The target is an acylphosphatase from the Patescibacteria group.

Target sequence: MKHLDILLSGRVQGVGLRYQAKETADKLGLYGCARNLNDGGVFIEAEGNKSSLNQFLEWLKSSPGISEIKESEISESKIKGYREFQIY

Starting nanobody, numbered sequentially rather than by an antibody scheme: QVQLVESGGGLVQTGDSLRLSCAASGRTFSSYSTGWFRQAPGKERELVAAISNSGEIEYYADFAKGRFTISRDNAKNMLYLRMSSLKPEDTAVYYCAAFSKSVISTRASRADYWGQGTQVTVSS

The two are predicted to dock like this:
């Protein structure tokens, strides 16, 4: 069980990315959240097993939908105990 | 506080495999997320692959997916990149990098420590 903080920049707001992230997280059994940032980025927290997390990162890398992810930062942090994946 | 030394580069032919190694000096290597960047002439450094300090989270550039494998051995302070199915466009200087905040980043500017680089040349 791992927790990832994922910071995305590029064309990532207003393109359905957070909704698609929730759909993908739900399919992979990941919990967490996705939120827009004031600087135009998206911040995602995802908790789950390493296999599902690596698949989630693979999906993000494809620039889902009409998004264009220019840069990504990923870090591990402590489990927060999310019980669902929410959009904020 | 970390010194990184790459090795394993060389001249190979299209389709060959090559393993790059990065030796770290310093007792805190296991605290850093690490990765490989490459730089072709006239281009910016670009991320090839990165691996978390635990070794459990891996990130690959699209061009590397399915062909390259990153791994680390924290007991030996080593980072590796196994490259297979090499193509002429993989020709570049390959750099080992470490991130002091234990992040994986696609931005070269976020890396705090760099090796000297090792040349990989892939001929037709």
């Amino acid at each position: 069980m791992k927790h990832l903080d994922i910071l995305l920049s590029g064309r990532v707001q207003g393109v359905g990315l957070r909704y698609q992230a929730k759909e993908t997280a739900d399919k992979l059994g990941l919990y967490g959240c996705a939120r827009n940032l004031n600087d135009g980025g998206v911040f995602i927290e995802a908790e789950g097993n390493k296999s599902s997390l690596n698949q989630f990162l693979e999906w993000l890398k494809s620039s889902p939908g009409i998004s264009e992810i220019k840069e990504s930062e990923i870090s591990e942090s402590k489990i927060k105990g999310y019980r669902e994946f929410q959009i904020y | 506080q970390v010194q990184l030394v790459e090795s394993g580069g060389g001249l190979v032919q299209t389709g060959d495999s090559l393993r790059l190694s990065c030796a770290a000096s310093g007792r805190t290597f296991s605290s850093y997320s690490t990765g490989w960047f490459r730089q072709a002439p006239g281009k910016e450094r670009e991320l090839v692959a990165a691996i978390s300090n635990s070794g459990e989270i891996e990130y690959y550039a699209d061009f590397a997916k399915g062909r390259f494998t990153i791994s680390r051995d924290n007991a030996k302070n080593m980072l590796y990149l196994r490259m297979s199915s090499l193509k002429p466009e993989d020709t570049a200087v390959y750099y080992c990098a470490a991130f002091s905040k234990s992040v994986i980043s696609t931005r070269a500017s976020r890396a705090d420590y760099w090796g000297q680089g090792t040349q990989v040349t892939v001929s037709s």

All structures and changes in binding described here are computational predictions, and none has been measured experimentally.

## Mutant 1: Ser54→Asp/Val103→Thr

In the starting nanobody, CDR2 Ser54 hydrogen-bonds to target Glu76, and CDR3 Val103 grazes target Ile74 and Ser75. Predicted affinity increases, and the mutant becomes the template. Asp54 forms a salt bridge with target Lys2, while Thr103 lies against target Glu73 and hydrogen-bonds to Ser75. Binder Ile57 and Tyr59 also gain contact with target Lys2 and Ser72, respectively. These gains apparently outweigh the like charges of Asp54 and target Glu76, and the loss of binder Ser52's hydrogen bond to that glutamate.

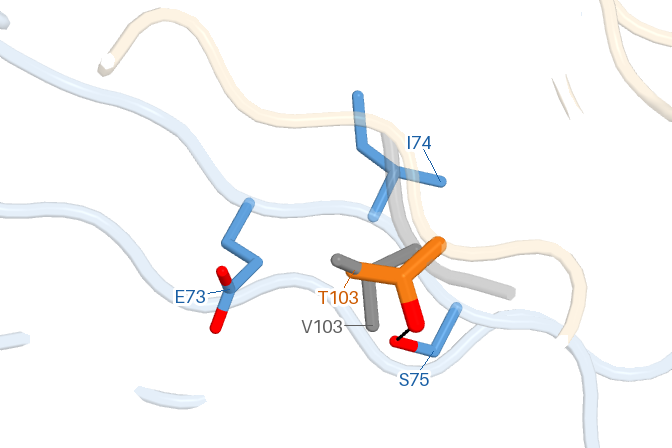
Val103→Thr beside target Glu73, Ile74 and Ser75, with the old side chain in gray, the new one in orange and target residues in blue. The close-ups each come from a single predicted structure, whose polar contacts are dashed; the description keeps to bonds found in a majority of the models.

## Mutant 2: Ile57→Thr/Arg110→His

CDR2 Ile57 rests against target Lys2, Leu4 and Leu53, and CDR3 Arg110 forms a salt bridge with target Glu73. The mutant is a much poorer predicted binder and is discarded. No reliable binding mode emerges. Threonine offers less nonpolar surface to the leucines, and histidine is shorter than arginine and mostly uncharged, so either could be responsible.

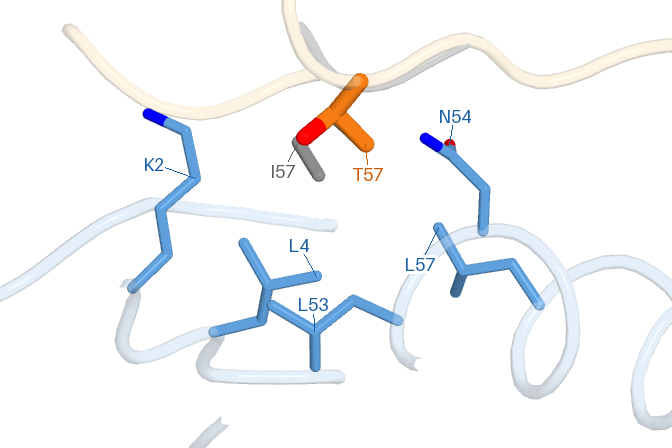
Ile57→Thr, overlaid on the template's pose, with target Lys2, Leu4, Leu53, Asn54 and Leu57.

## Mutant 3: Ser102→Tyr/Ile104→Asn

In CDR3, Ser102 only brushes target residues 74 to 76, whereas Ile104 contacts target Ile74 through both packing and a main-chain hydrogen bond. The pair is predicted to destabilize the complex severely, so the template stands. The nanobody cannot be placed with confidence. Asparagine may be too polar a partner for target Ile74, or tyrosine too large for its place in the loop.

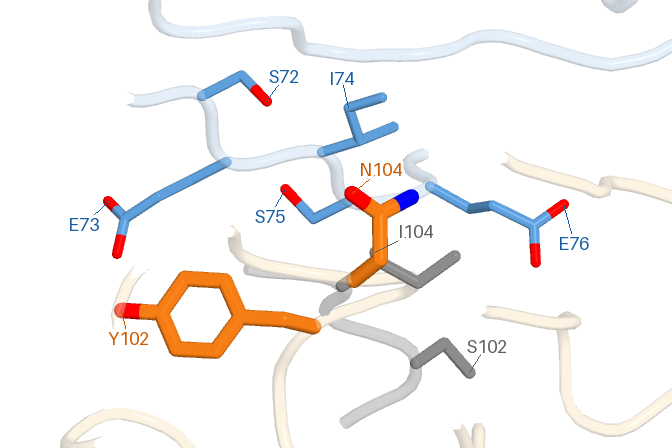
Ile104→Asn and Ser102→Tyr beside target residues Ser72 to Glu76.

## Mutant 4: Glu56→Asp/Glu58→Thr

CDR2 Glu56 lies against target Lys2 and Lys50 and forms a salt bridge with Lys2. The backbones of binder Glu56 and Glu58 both hydrogen-bond to target Asn54. This mutant is a better predicted binder and replaces the template. The backbone bonds persist, and Asp56 now pairs with both lysines. The shorter side chain probably positions its carboxylate better between them, although Thr58 may also contribute.

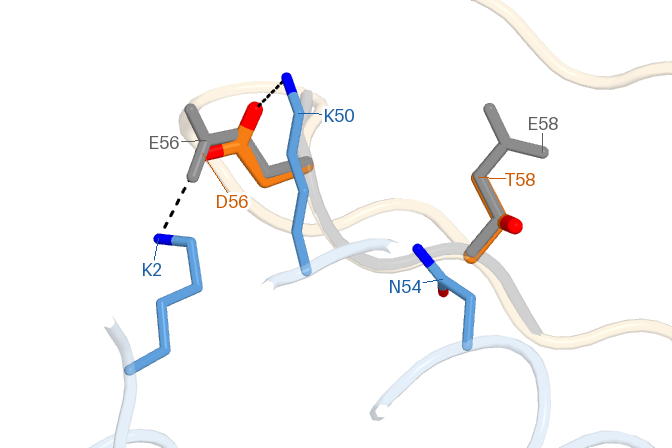
Glu56→Asp and Glu58→Thr with target Lys2, Lys50 and Asn54.

## Mutant 5: Thr34→Val/Ser102→Gly

CDR1 Thr34 has no consistent contact with the target, and CDR3 Ser102 skims target residues 74 to 76. The substitutions are predicted to stabilize the complex, and both are carried forward. Val34 stays off the interface and Gly102 remains at its margin, so contacts do not explain the gain. Glycine may let CDR3 bend more comfortably, or valine may improve packing within the nanobody.

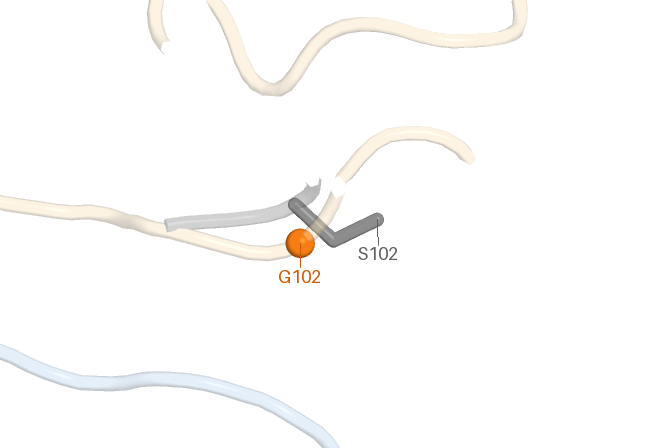
Ser102→Gly, with no target residue near enough to be drawn.

## Mutant 6: Ile57→Met/Gly102→Trp

Binder Ile57 sits against target Lys2 and Leu4, while Gly102 makes glancing contact with target Ile74 and Ser75. Predicted affinity decreases sharply, and the mutant is dropped. Its position on the target is uncertain. Methionine remains hydrophobic but lacks the branched shape of isoleucine, and tryptophan may crowd the CDR3 loop.

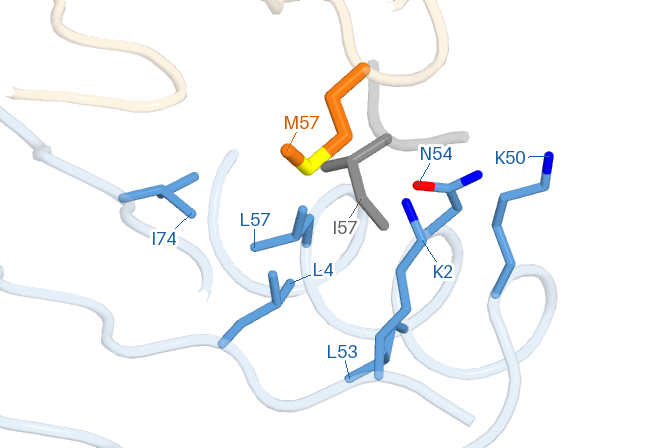
Ile57→Met among target residues including Lys2, Leu4, Leu53 and Leu57.

## Mutant 7: Asp56→Phe/Thr58→Phe

Binder Asp56 forms salt bridges with target Lys2 and Lys50, and it shares with Thr58 the backbone bonding to target Asn54. The result is a poorer predicted binder, which is not retained. The backbone bonds survive, and Phe56 lies against target Lys2, Asn49 and Lys50, but the salt bridges are gone. Binder Ile57 also loses contact with target Lys2, and Tyr59 with target Ile74. Aromatic packing appears to be a poor replacement for charge pairing here.

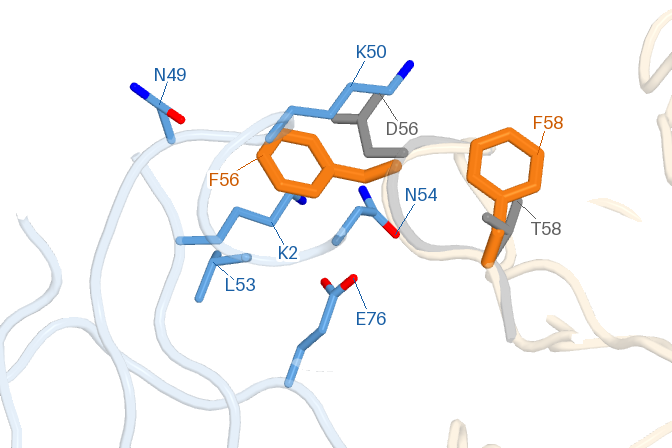
Asp56→Phe and Thr58→Phe near target Lys2, Asn49, Lys50 and Asn54.

## Mutant 8: Thr58→Asp/Tyr59→Leu/Arg107→Leu

Binder Thr58 bonds through its backbone to target Asn54, Tyr59 spans target Lys61, Ser72 and Ile74, and CDR3 Arg107 pairs with target Glu71. Together the substitutions are predicted to destabilize the complex, and the template is unchanged. Asp58 keeps the backbone bond, but Leu59 no longer reaches target Ser72, and Leu107 touches Glu71 without a salt bridge. Binder Thr103 also loses its hydrogen bond to target Ser75. The lost charge pair and reduced packing are both plausible causes.

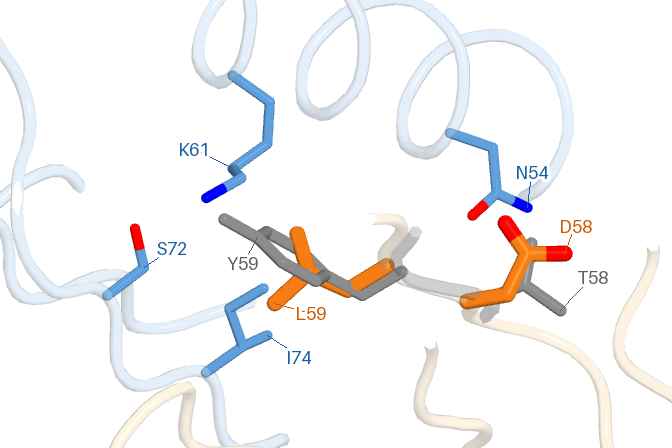
Tyr59→Leu and Thr58→Asp with target Asn54, Lys61, Ser72 and Ile74.

## Mutant 9: Ile57→Ser/Gly102→Lys/Ile104→Tyr

Binder Ile57 contacts target Lys2 and Leu4, Gly102 lies at the fringe of target Ile74 and Ser75, and Ile104 makes a main-chain hydrogen bond with Ile74. A large decrease in predicted affinity rules the mutant out. No dependable complex is obtained. Serine removes most of the nonpolar bulk at position 57, while lysine and tyrosine add bulk where CDR3 meets the target, and these effects cannot be separated.

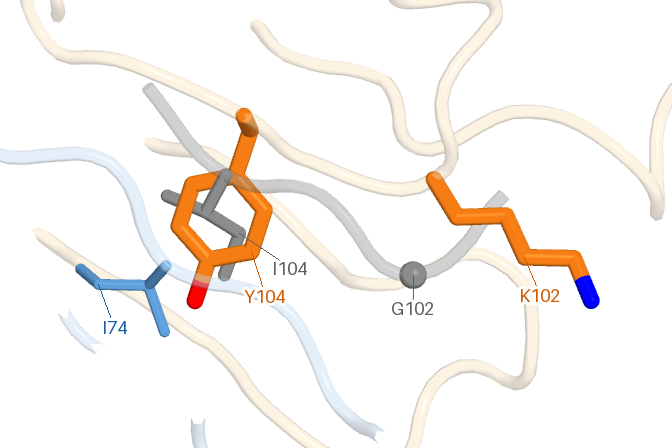
Ile104→Tyr and Gly102→Lys beside target Ile74.

## Mutant 10: Ile57→Val/Ile104→Leu/Thr106→Asp

Binder Ile57 rests on target Lys2 and Leu4. Ile104 and Thr106 pair their main chains with target Ile74 and Ser72, and Thr106 also bonds to the Ser72 backbone through its side chain. The mutant is a far poorer predicted binder and is set aside. Yet these contacts largely persist, and Asp106 adds a salt bridge with target Lys61, while binder Ser105 loses its packing against target Glu73. The contacts do not account for so large a drop. Subtle shape mismatches, or the cost of placing aspartate near target Glu71, may be involved.

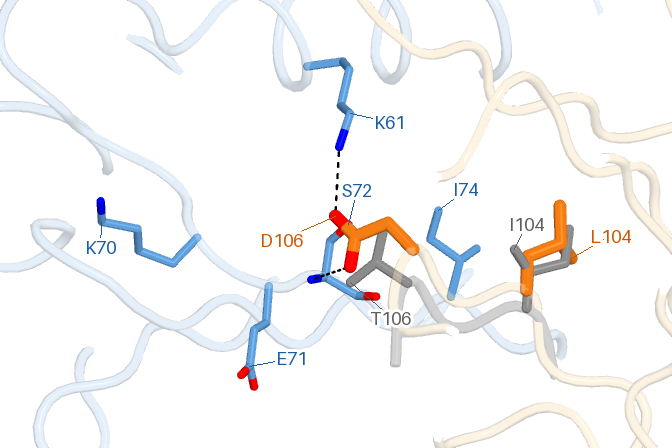
Thr106→Asp and Ile104→Leu with target Lys61, Lys70, Glu71, Ser72 and Ile74.

## Mutant 11: Gly102→Ala/Arg110→Phe

Binder Gly102 grazes target Ile74 and Ser75, and Arg110 is salt-bridged to target Glu73. Predicted affinity decreases, so neither substitution is kept. Ala102 remains peripheral, and Phe110 lies against Glu73 with no charge to offer it. Binder Thr103 loses its hydrogen bond to target Ser75, and Ser105 its packing on Glu73. A new salt bridge from binder Asp62 to target Lys61 apparently fails to compensate.

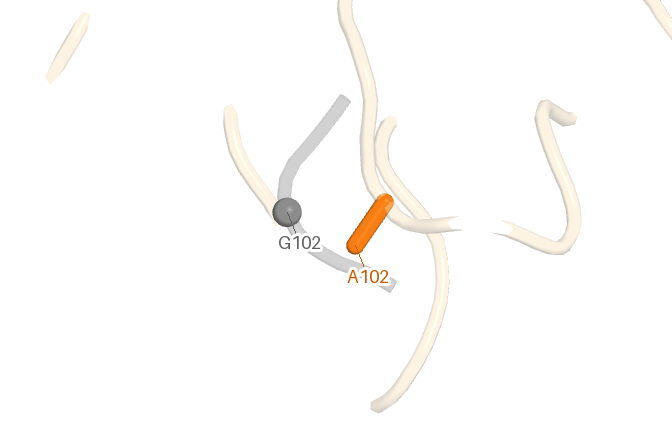
Gly102→Ala, with no target residue within drawing range.

## Mutant 12: Gly102→Val/Thr103→Lys

Binder Gly102 has only marginal contact with the target, while Thr103 touches target Glu73 and hydrogen-bonds to Ser75. The complex is predicted to be strongly destabilized, and the template is retained. Val102 now lies against target Glu73, and Lys103 bonds to the main chain of Ile74 and touches Glu76 without forming a salt bridge. The Ser75 bond disappears, and binder Ile57 loses contact with target Lys2 and Leu4. This suggests that a rearranged CDR3 also displaces CDR2.

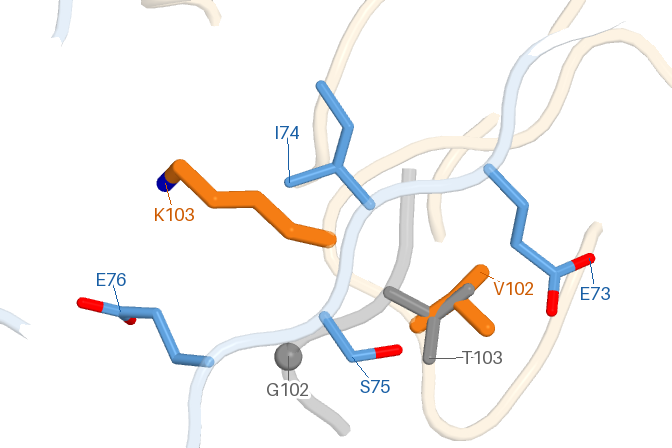
Thr103→Lys and Gly102→Val alongside target residues Glu73 to Glu76.

## Mutant 13: Ile57→Gln/Ser105→Met

Binder Ile57 lies on target Lys2 and Leu4, and CDR3 Ser105 both touches and hydrogen-bonds to target Glu73. Predicted affinity decreases steeply, and the mutant is abandoned. The modelled arrangement is too uncertain to interpret. Glutamine would bring a polar amide to a largely nonpolar patch, and methionine cannot reproduce the hydrogen bond made by the serine hydroxyl.

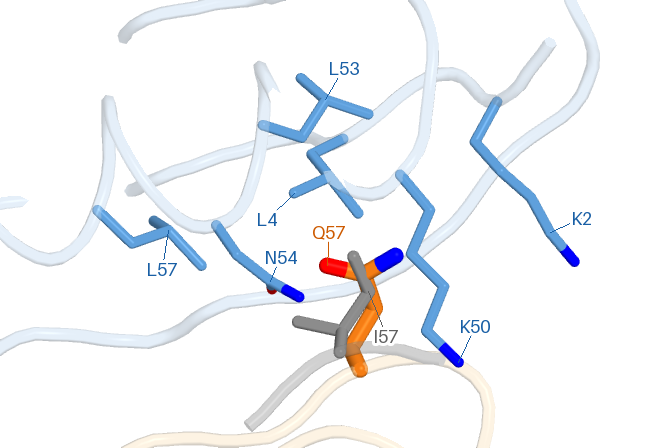
Ile57→Gln near target Lys2, Leu4, Leu53 and Leu57.

## Mutant 14: Tyr32→Arg/Ser33→Ala/Asn53→Thr

Tyr32 and Ser33 in CDR1 and Asn53 in CDR2 make no persistent contact with the target. The triple mutant is a better predicted binder and becomes the template. The new residues also stay off the interface, and the only added contact is packing of binder Arg110 against target Glu73. An indirect effect on loop conformation is possible, but no single substitution can be credited.

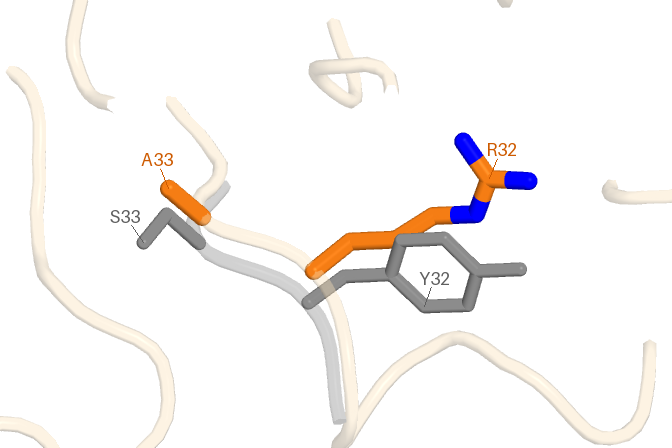
Tyr32→Arg and Ser33→Ala, with no target residue close enough to appear.

## Mutant 15: Phe99→Tyr/Asp112→Gly

Phe99 and Asp112 lie toward opposite ends of CDR3, and neither consistently touches the target. Predicted affinity is essentially unchanged, and the template stays. The replacements make no steady contact either. Binder Arg110 loses its packing against target Glu73, which suggests that this contact matters little in itself.

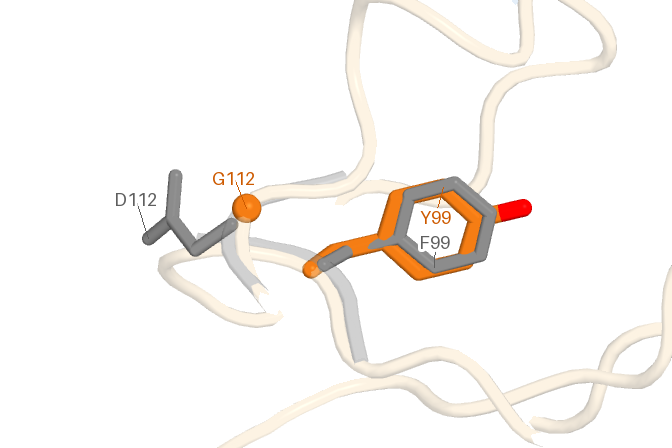
Phe99→Tyr and Asp112→Gly, with no target residue near enough to be shown.

## Mutant 16: Ile57→Tyr/Thr106→Ala

Binder Ile57 contacts target Lys2, Leu4 and Leu53, and Thr106 holds target Ser72 through main-chain and side-chain hydrogen bonds. This pair gives a much poorer predicted binder and is not carried forward. No well-defined binding mode is found. Tyrosine may not fit the space that isoleucine occupies, and alanine lacks the hydroxyl that bonds to the target backbone.

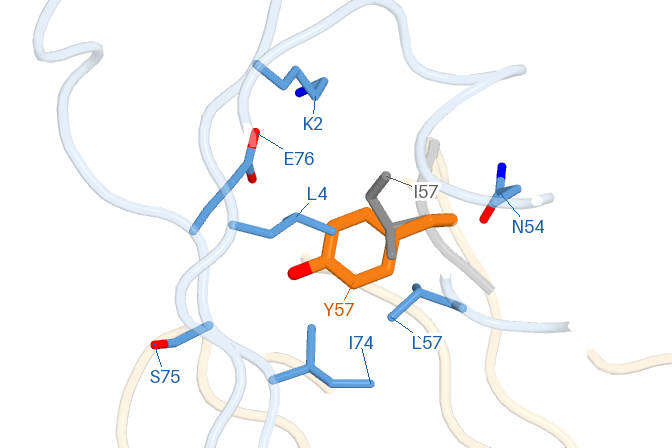
Ile57→Tyr among target residues including Lys2, Leu4, Leu57, Ile74 and Glu76.

## Mutant 17: Asp54→Ser/Thr58→Glu

Both substitutions restore starting residues. Binder Asp54 pairs with target Lys2 while lying close to Glu76, and the Thr58 backbone bonds to target Asn54. The reversion is predicted to destabilize the complex and is discarded. Ser54 regains its hydrogen bond to target Glu76 and binder Glu58 keeps the backbone bond, but the salt bridge at position 54 is lost, and binder Asp56 now approaches the like charge of Glu76. Together with mutant 1, this points to aspartate at position 54, although neither mutant tests it alone.

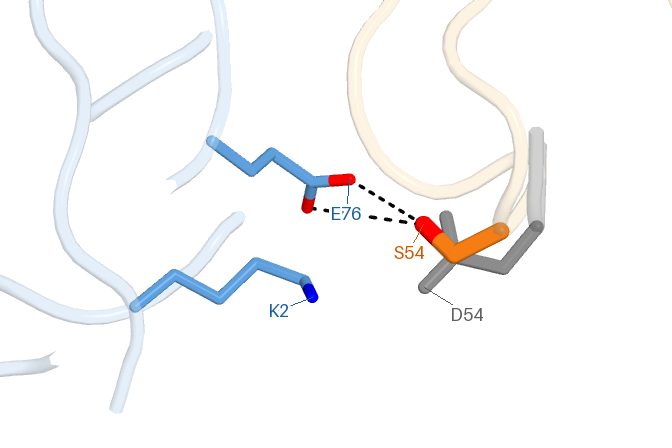
Asp54→Ser with target Lys2 and Glu76.

## Mutant 18: Asp56→Ile/Gly102→Asp/Thr106→Ile

Binder Asp56 bridges target Lys2 and Lys50, Gly102 brushes target Ile74, and Thr106 hydrogen-bonds to target Ser72. There is a large decrease in predicted affinity, leaving the template in place. The nanobody has no reliable placement on the target. The isoleucines remove a carboxylate and a hydroxyl that both had partners, and Asp102 brings negative charge toward an acidic strand, so all three could contribute.

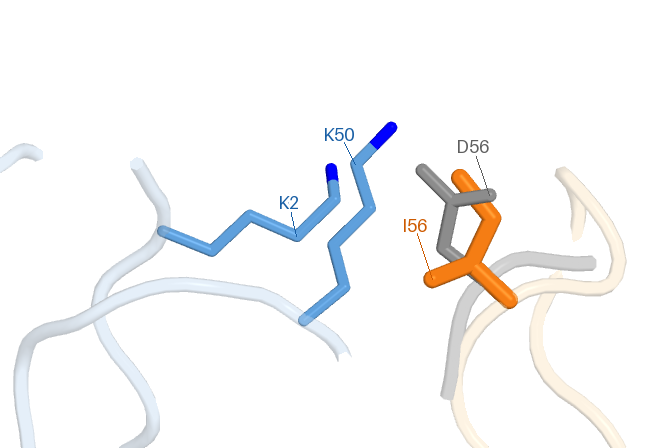
Asp56→Ile beside target Lys2 and Lys50.

## Mutant 19: Ala111→Val/Asp112→Gly

CDR3 Ala111 and Asp112 have no lasting contact with the target. The mutant is neither a better nor a poorer predicted binder and is not adopted. Both positions remain off the interface, and binder Arg110 again loses its packing against target Glu73 at no evident cost.

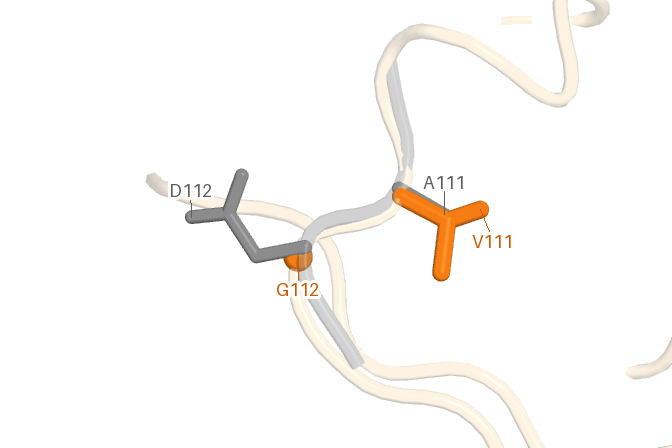
Ala111→Val and Asp112→Gly, with no target residue close enough to be drawn.

## Final design and preferences of the target

The best design is mutant 14, which accumulates Tyr32→Arg/Ser33→Ala/Thr34→Val/Asn53→Thr/Ser54→Asp/Glu56→Asp/Glu58→Thr/Ser102→Gly/Val103→Thr. Its predicted affinity is far higher than that of the starting nanobody, and its interface is modelled with confidence.

Final sequence: QVQLVESGGGLVQTGDSLRLSCAASGRTFSSRAVGWFRQAPGKERELVAAISTDGDITYYADFAKGRFTISRDNAKNMLYLRMSSLKPEDTAVYYCAAFSKGTISTRASRADYWGQGTQVTVSS

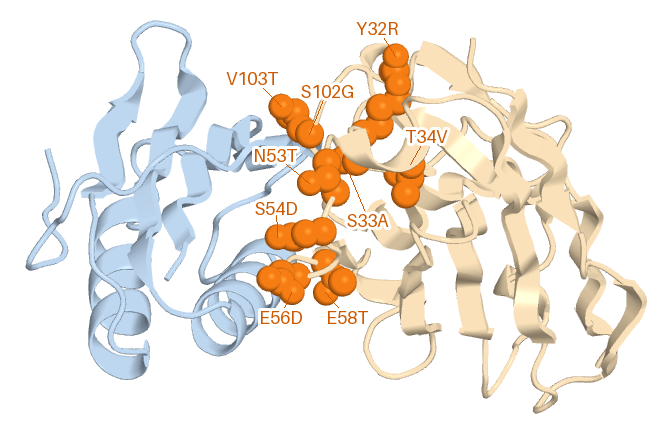
The final complex, with the target in pale blue, the nanobody in pale orange and side chains that differ from the start as orange spheres.

Every mutant combines substitutions, so preferences at single positions are inferences. In CDR2, the predictions favor aspartates at positions 54 and 56 facing target Lys2, with Asp56 also reaching Lys50. They favor isoleucine at 57 against target Leu4 and Leu53, and tyrosine at 59 across target Lys61, Ser72 and Ile74. Position 58 binds through its backbone with every side chain tried, and threonine is the residue retained.

In CDR3, the predictions favor strand-like pairing of Ile104 and Thr106 with target Ile74 and Ser72. Small hydroxyl-bearing residues at 103, 105 and 106 suit target Ser75, Glu73 and the Ser72 backbone, respectively. Arginines at 107 and 110 complement target Glu71 and Glu73, and position 102 appears best kept small, preferably as glycine.

The predictions disfavor exchanging the charged residues for nonpolar ones, adding bulk at 102, and replacing Ile57, Ile104 or Thr106. Every mutant altering one of those last three is a far poorer predicted binder, even when it gains a salt bridge.